The target is a carrier domain-containing protein from Rhodobacterales: MPENTVSDQAMRAFLRSSVARIAKRPVEEIDDETPIQDYGLTSLEVVILSGSLEDEFGLEIDPALVFEFRTIDLVCERLAGDRG

The starting antibody Fv, numbered sequentially along each chain: VH: EVQLVQSGAEVKKPGESLNISCKASGYIRTRLYIAWVRQLPGKGLEWMGIITVNSSDTRYSPSFQGQVTISADKSISTAYLQWRSLKASDSAVYYCARFKRSYVRFDLWGRGTLVTVSS VL: QSVLTQPPSVSGAPGQRVTISCAGSSSNTGGIEFFYWYQQLPGTAPKLLIYGDDQRPSGVPDRFSGSKSGTSASLAITGLQAEDEADYYCQSLKVSSSITSVFGTGTKVTVL

Backbone model:
């Protein structure tokens, strides 16, 4: 499914860049398998991240999803399931 | 610039219905979350509930569940607070406020609507 | 059934520090809980001073600071000025798939 694959890569790229911006790190240091909070984001910043994702992609995002699934990879897998 | 514009002051009698409005003017690209807050004369702020204008999904404070109706018309970016039968104890200022999820705060407030219910 | 209790009033002389407590009950209804502080002048809408426990929006002087301890929050005002005479409200906000909130009982700050 090329459209779904491209949308998934766009979401991963957005999350990497957003985490990098919030954590004040080069985007090259952000990988999809490291827990997002290991980059030093506070709980507030994680909730901001989920809201930014909602704003960018028009999805309704429960911020608890980021805390529960913890990594960019797992969050994106969970949201791919919701996009169906 | 986005502003919240509330309908004008109301003077009503007990038993009358009322519908007051909160319109988000300006360009809105994201989901619109509007909360209603009551302030009784000389008293503090009270959370009444919040609506997602886009979906009409609504969450009420337990104290206000069944006491008022919060609704929305997404085509005009407007939220409503409605009473079927007003009581004198409903006399208050009613504020609306926009919640911005990417900022995790209420970043815009209306000026308030004064509702006076007297016999 | 959350309740946020604030002292009804606090006072201080110009230049002094005052603190306002916001005592929450141990109601754990889910979601991530953050505390907010608002200043309200008579006849006006509340103005946000502190969000996310301890963050200041742009334009709020750094003499306002917030903190959180467990289910309770505190606002400190240093260098108290006459214009700080106002009502102050804490708010707790729980963010999940939905948003729920409660306001504190309010504190009147008097500048002596």
């Amino acid at each position: 499914m090329p459209e779904n694959t491209v949308s998934d890569q766009a979401m991963r790229a957005f999350l990497r860049s957003s985490v990098a911006r919030i954590a004040k790190r080069p985007v090259e240091e952000i990988d999809d398998e490291t827990p997002i909070q290991d980059y030093g984001l506070t709980s507030l910043e994680v909730v901001i991240l989920s809201g930014s994702l909602e704003d960018e992609f028009g999805l309704e995002i429960d911020p608890a999803l980021v805390f529960e699934f913890r990594t960019i990879d797992l969050v994106c897998e969970r949201l791919a399931g919701d996009r169906g | 610039e986005v502003q919240l514009v509330q309908s004008g002051a109301e003077v009503k009698k007990p038993g009358e219905s009322l519908n007051i409005s909160c319109k988000a003017s300006g360009y809105i690209r994201t989901r619109l979350y509007i909360a209603w807050v009551r302030q009784l004369p000389g008293k503090g702020l009270e959370w009444m509930g919040i609506i997602t204008v886009n979906s009409s999904d609504t969450r009420y404070s337990p104290s206000f569940q069944g006491q008022v109706t919060i609704s929305a018309d997404k085509s005009i970016s407007t939220a409503y607070l409605q009473w079927r039968s007003l009581k004198a104890s409903d006399s208050a200022v009613y504020y609306c406020a926009r919640f911005k999820r990417s900022y995790v705060r209420f970043d815009l407030w209306g000026r308030g609507t004064l509702v006076t219910v007297s016999s | 059934q959350s309740v946020l209790t604030q002292p009804p009033s606090v006072s201080g002389a110009p230049g002094q520090r005052v603190t306002i407590s916001c005592a929450g009950s141990s109601s754990n209804t889910g979601g991530i809980e953050f505390f907010y502080w608002y200043q309200q002048l008579p006849g006006t809408a509340p103005k946000l001073l502190i969000y996310g426990d301890d963050q200041r929006p742009s334009g709020v002087p750094d003499r306002f600071s917030g903190s959180k301890s467990g289910t309770s929050a505190s606002l400190a005002i240093t260098g108290l000025q006459a214009e700080d005479e106002a009502d102050y409200y804490c708010q707790s906000l729980k963010v999940s798939s939905s948003i729920t909130s409660v306001f504190g009982t309010g504190t009147k700050v008097t500048v002596l």

Nothing here has been measured; all structures and all effects on binding are a model's predictions.

## Candidate 1

With light-chain Ser96Gln/Ser97Arg in CDR-L3, computed binding goes up. Arg97 still rests against target Asp62 and adds a backbone hydrogen bond to it, while Gln96, like the serine, only grazes target Asp62 and Pro63. Heavy-chain Arg31 loses its hydrogen bond to the target's Gly58 backbone. A positive side chain beside an aspartate plausibly helps, though neither mutation is isolated here. This becomes the current lead.

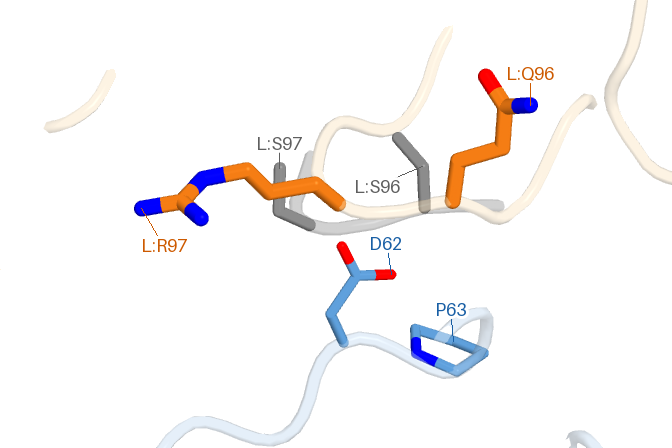
Light-chain Ser96Gln/Ser97Arg beside target Asp62 and Pro63, with old side chains gray, new ones orange and target residues blue. The close-ups each come from a single predicted structure, whose polar contacts are dashed; only those that persist from model to model count as bonds in the text.

## Candidate 2

Heavy-chain Tyr33Ser/Ser102Pro with light-chain Arg97Lys sends computed binding sharply down, and the current lead stays. Ser33 no longer reaches target Glu54, and Pro102, lacking a hydroxyl, gives up the hydrogen bond to target Asp55. Lys97 loses the backbone hydrogen bond to target Asp62, and heavy-chain Lys100 its salt bridge to Asp55. Stripping partners from these acidic residues probably explains the fall.

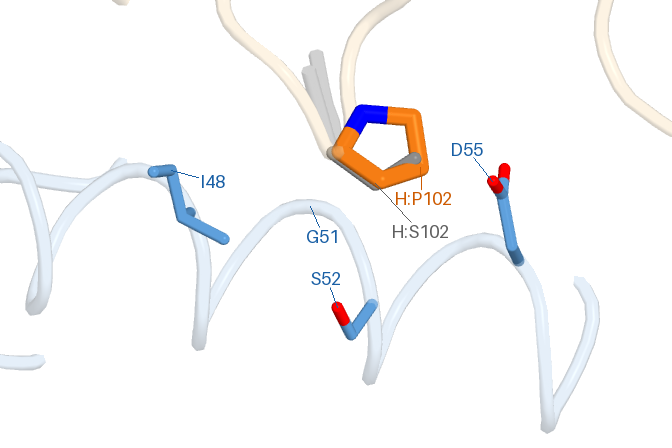
Heavy-chain Ser102Pro near target Gly51 and Asp55.

## Candidate 3

Heavy-chain Tyr33Lys/Arg101Asn/Ser102Arg takes computed binding down and is dropped. Lys33 finds no stable partner, Asn101 replaces a salt bridge to target Glu54 with a hydrogen bond, and Arg102 skims the helix without bonding to target Asp55. Heavy-chain Thr30 and Lys100 also leave Asp55. New contacts with target Glu60 and Pro63 apparently cannot compensate: positive charge near acidic residues does not guarantee pairing.

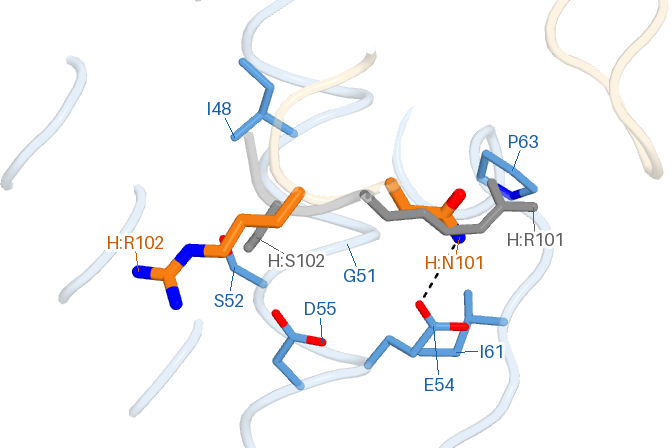
Heavy-chain Arg101Asn/Ser102Arg near target Glu54, Asp55 and Pro63.

## Candidate 4

Combining heavy-chain Thr30Ile with light-chain Ile32Glu brings computed binding down, so neither is kept. Ile30 lies against target Asp55 as threonine does, but Glu32 leaves target Phe67 for Ser43. The salt bridge from heavy-chain Lys100 to Asp55 also disappears. Replacing the aromatic ring's nonpolar partner with a carboxylate is a likely cost, though the mutations cannot be separated.

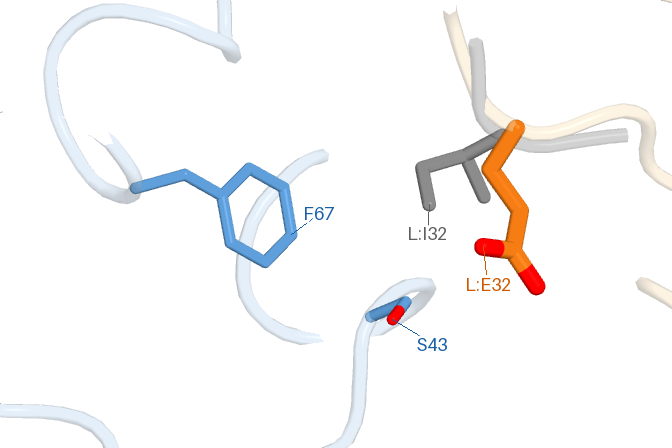
Light-chain Ile32Glu with target Ser43 and Phe67.

## Candidate 5

Light-chain Gln96Gly leaves computed binding about level. Either residue only brushes target Asp62 and Pro63, suggesting that the side chain contributes little in this setting. The current lead keeps glutamine.

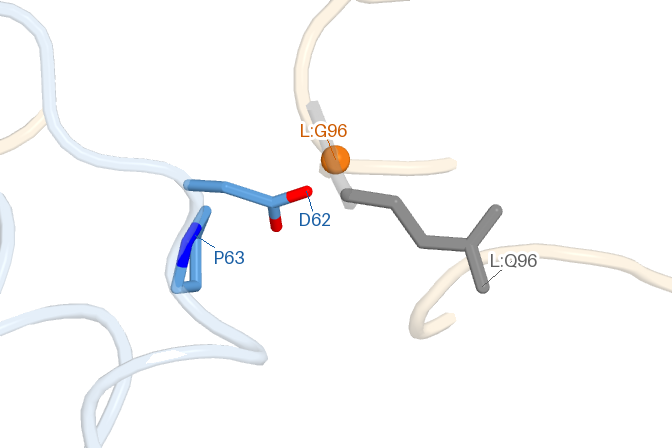
Light-chain Gln96Gly beside target Asp62 and Pro63.

## Candidate 6

Under heavy-chain Arg29Leu/Ser102Trp and light-chain Phe34Ile, computed binding goes far down. The complex cannot be placed reliably, so its contacts are unknown. In the current lead, which stands, Arg29 has no lasting target contact, Ser102 sits against target Gly51 and bonds to Asp55, and Phe34 covers target Ser43, Leu44 and Val47. Tryptophan may be too bulky and isoleucine may cover too little, but both ideas are conjecture.

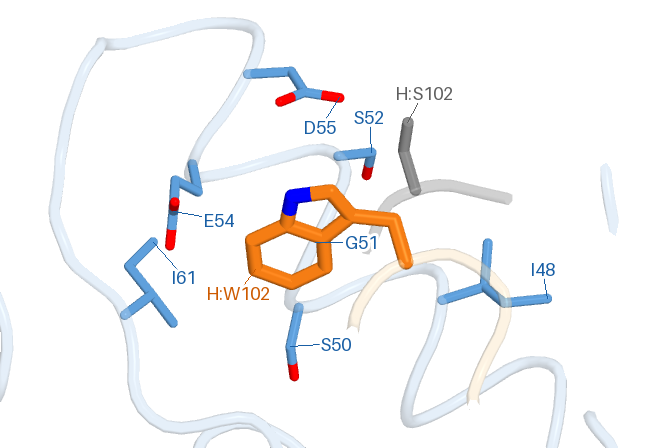
Heavy-chain Ser102Trp with target Gly51, Glu54 and Asp55.

## Candidate 7

Heavy-chain Arg29Met and light-chain Gln55Val/Val95Ile leave computed binding essentially unchanged and are not adopted. Met29 stays off the target, Val55 just grazes target Leu44, and Ile95 preserves the nonpolar contact with target Val47. The interface gains and loses little.

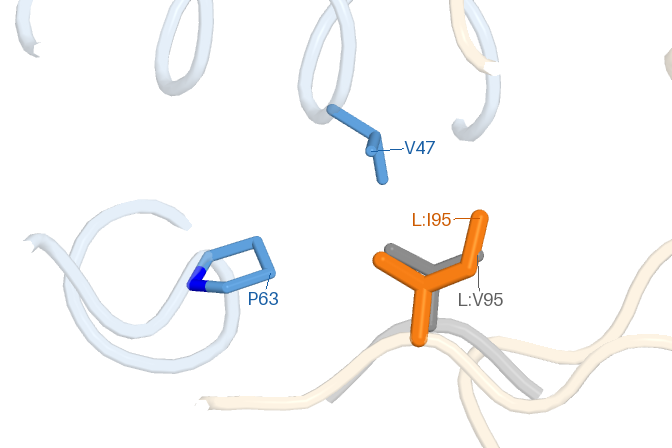
Light-chain Val95Ile near target Val47 and Pro63.

## Candidate 8

With heavy-chain Ser55Asn/Arg101Leu/Tyr103Ile, computed binding goes up, and this becomes the current lead. In CDR-H3, Leu101 trades the salt bridge to target Glu54 for packing against target Ser50, Gly51 and Pro63, while Ile103 lightly meets target Ile48. In CDR-H2, Asn55 gains a hydrogen bond to target Glu60, which is no longer close to the like charge of heavy-chain Asp57.

Elsewhere, heavy-chain Arg31 pairs with Glu54, and light-chain Val95 reaches target Pro63 and Ala64. Better nonpolar packing and less repulsion may both contribute. Heavy-chain Lys100 loses its salt bridge to target Asp55, so that pairing appears dispensable.

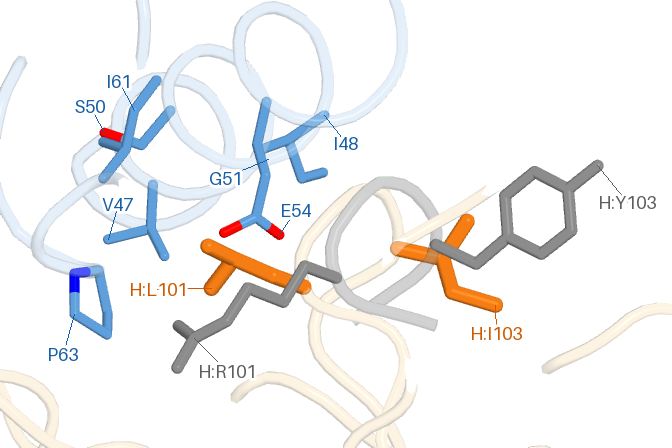
Heavy-chain Arg101Leu/Tyr103Ile among target Ile48, Ser50, Gly51, Glu54 and Pro63.

## Candidate 9

Heavy-chain Tyr33Arg alone moves computed binding up and joins the current lead. At this CDR-H1 position, a hydrogen bond to target Glu54 becomes a salt bridge, replacing the one from heavy-chain Arg31. Arginine's long reach and flat, charged tip seem to suit the carboxylate. Lysine makes no such contact in candidate 3, albeit among other mutations, so geometry may matter alongside charge.

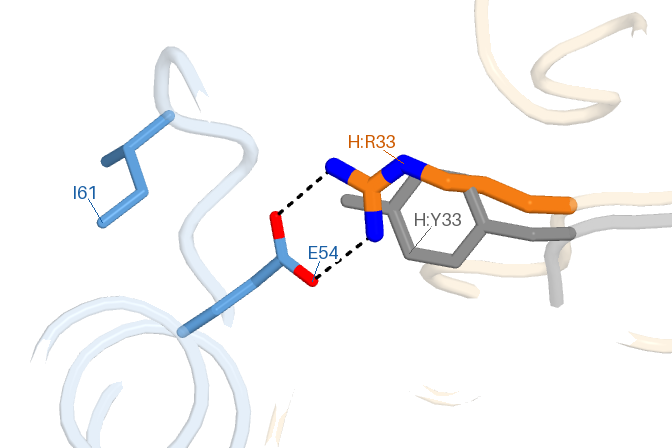
Heavy-chain Tyr33Arg with target Glu54 and Ile61.

## Candidate 10

Heavy-chain Leu101Arg/Val104Asn with light-chain Gln96Ser drives computed binding far down and is discarded. Arg101 bonds to the target's Ile61 backbone but abandons Ser50 and Gly51. Asn104 sets a polar amide against target Leu44, Val47 and Ile48, probably a poor match for that greasy patch. Ser96 lacks the backbone-to-backbone hydrogen bond that Gln96 now makes with target Ala64, and light-chain Phe34 and Val95 lose some packing.

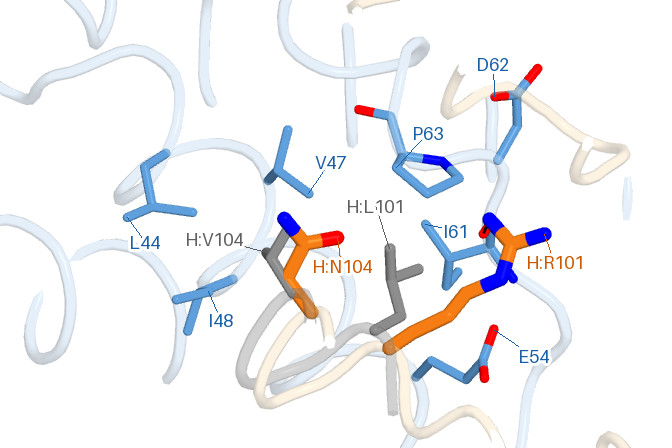
Heavy-chain Leu101Arg/Val104Asn near target Leu44, Val47, Ile48 and Ile61.

## Candidate 11

When heavy-chain Leu101Arg is made alone, computed binding goes steeply down, so leucine stays. Arginine regains the salt bridge with target Glu54 and bonds to the target's Ile61 backbone. However, light-chain Val95 and Gln96 lose target Ala64, light-chain Ile99 loses target Pro63, and heavy-chain Asp57 again approaches target Glu60. Leucine seems to let both chains seat properly, which outweighs arginine's attractive local bonds.

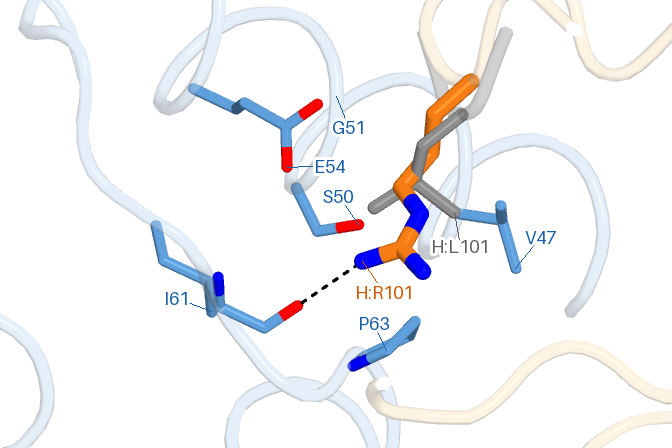
Heavy-chain Leu101Arg among target Gly51, Glu54, Ile61 and Pro63.

## Candidate 12

Heavy-chain Leu101Arg plus light-chain Gln96Thr/Arg97Ser pulls computed binding far down, and the current lead holds. Arg101 again engages target Glu54 and Ile61, but Thr96 and Ser97 only skim the target loop around Asp62. The light chain loses contacts with target Pro63, Ala64 and Phe67. A new salt bridge from heavy-chain Arg31 to target Glu60 brings no rescue. Given candidate 11, Leu101Arg alone could explain the fall.

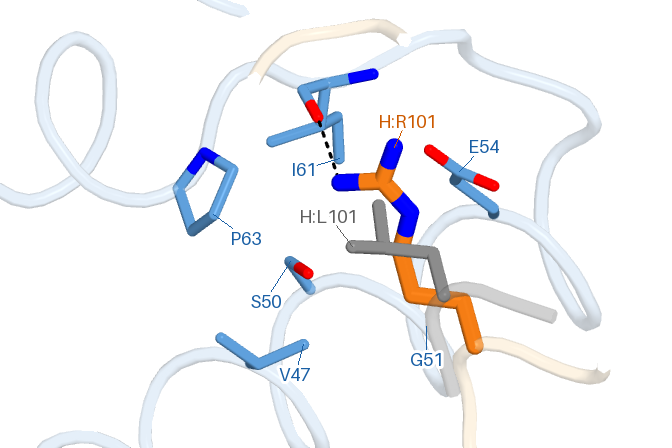
Heavy-chain Leu101Arg beside target Ser50, Gly51, Glu54 and Ile61.

## Candidate 13

After light-chain Arg97Asn, computed binding holds roughly steady. Asparagine rests against target Asp62 as arginine does, suggesting that positive charge is unnecessary here. The current lead retains Arg97.

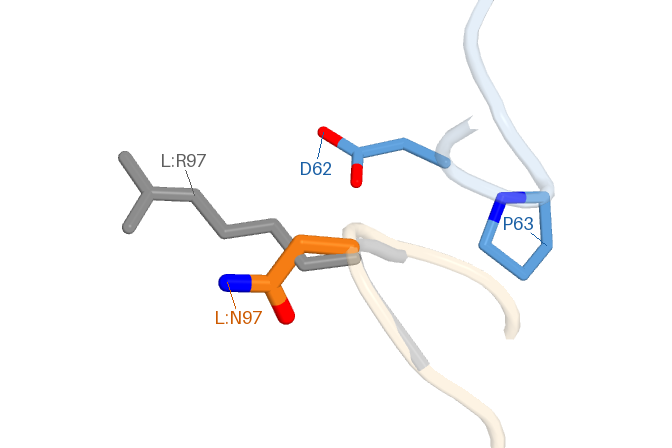
Light-chain Arg97Asn with target Asp62 and Pro63.

## Candidate 14

Light-chain Arg97Pro/Ile99Arg moves computed binding down and is set aside. Pro97 leaves target Asp62, although Arg99 still meets target Pro63. Light-chain Val95 and Gln96 both lose target Ala64, while heavy-chain Arg31 and Asn54 gain bonds to target Glu60. Proline's constrained backbone may reshape CDR-L3, but the charge at position 99 could also be responsible.

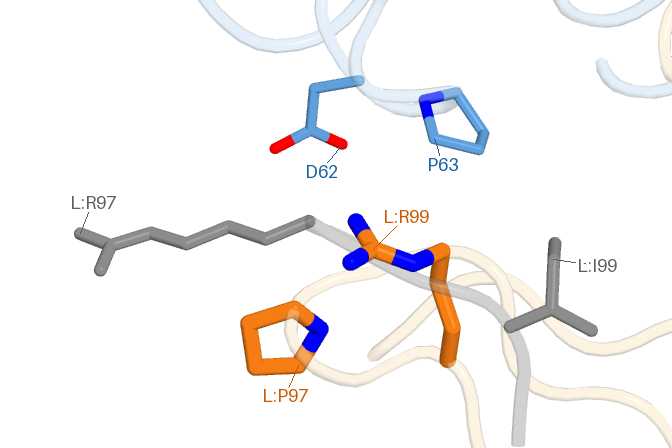
Light-chain Arg97Pro/Ile99Arg near target Asp62 and Pro63.

## Candidate 15

Pairing heavy-chain Leu101Arg with light-chain Arg97Pro sends computed binding sharply down, and neither is kept. Arg101 forms its salt bridge with target Glu54, but Pro97 loses target Asp62. Light-chain Val95 leaves target Pro63 and Ala64, and light-chain Gln96 touches Ala64 without its backbone hydrogen bond. Once more, restoring Arg101 accompanies a disturbed fit on this target loop.

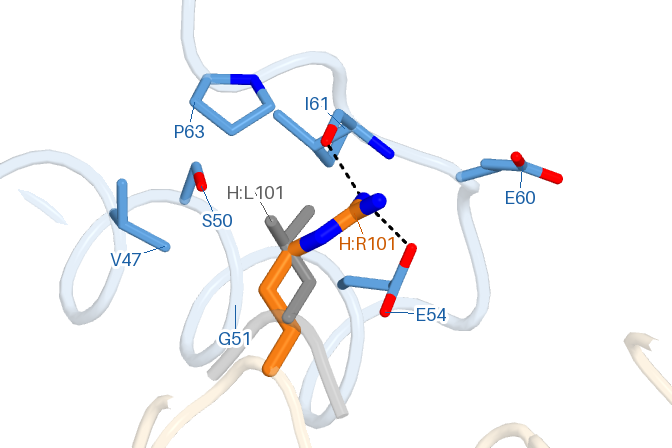
Heavy-chain Leu101Arg near target Val47, Gly51, Glu54 and Pro63.

## Candidate 16

With heavy-chain Thr52Glu and light-chain Tyr51Phe, computed binding stays about the same. Glu52 brings a negative charge near target Glu60, where threonine makes no lasting contact, and the framework residue Phe51 eases away from target Leu44. Both look mildly unfavorable, so the contacts do not explain the tolerance. The current lead is unchanged.

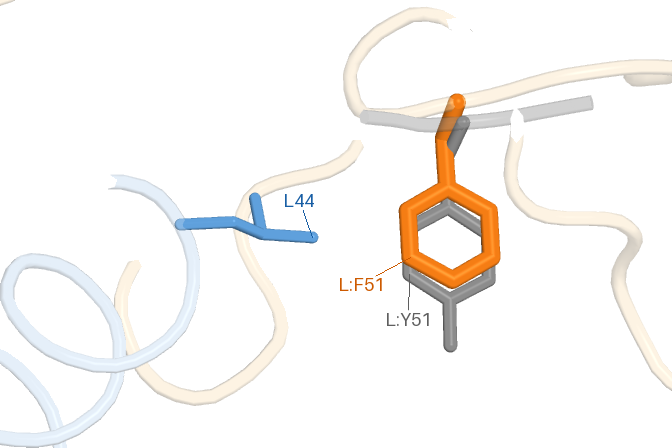
Light-chain Tyr51Phe beside target Leu44.

## The final design

Candidate 9 is the best overall, with computed binding far above the start. It carries heavy-chain Tyr33Arg/Ser55Asn/Arg101Leu/Tyr103Ile and light-chain Ser96Gln/Ser97Arg, and its interface is predicted with confidence.

Its sequence: VH: EVQLVQSGAEVKKPGESLNISCKASGYIRTRLRIAWVRQLPGKGLEWMGIITVNNSDTRYSPSFQGQVTISADKSISTAYLQWRSLKASDSAVYYCARFKLSIVRFDLWGRGTLVTVSS VL: QSVLTQPPSVSGAPGQRVTISCAGSSSNTGGIEFFYWYQQLPGTAPKLLIYGDDQRPSGVPDRFSGSKSGTSASLAITGLQAEDEADYYCQSLKVQRSITSVFGTGTKVTVL

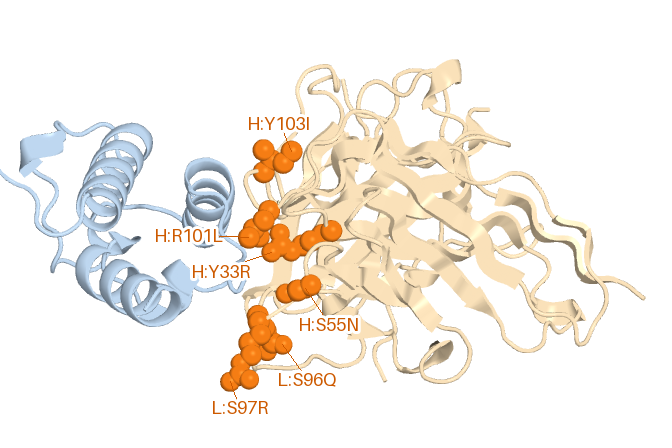
The final complex, with the target pale blue, the binder pale orange and side chains that differ from the start as orange spheres.

The predictions favor nonpolar side chains over the target's uncharged surface. The clearest case is heavy-chain Leu101, against target Ser50, Gly51 and Pro63. Heavy-chain Val104 and light-chain Phe34 cover the target helix around Leu44 and Val47, light-chain Ile32 meets target Phe67, and light-chain Val95 and Ile99 meet Pro63, though these are varied only in combinations.

For the target's acidic residues, the predictions favor well-placed heavy-chain partners: Arg33 for target Glu54, a small donor such as Ser102 for target Asp55, and Asn55 for target Glu60. Only Arg33 is supported by a single mutation. In the light chain, the backbone bond from Gln96 to target Ala64 appears worth preserving, while position 97 accepts arginine or asparagine.

Above all, the predictions argue against arginine at heavy-chain 101, despite the salt bridge it can offer. Less certainly, they disfavor serine or lysine at heavy-chain 33, proline or bulky residues at heavy-chain 102, proline at light-chain 97, and polar or charged replacements for heavy-chain Val104 and light-chain Ile32 and Ile99.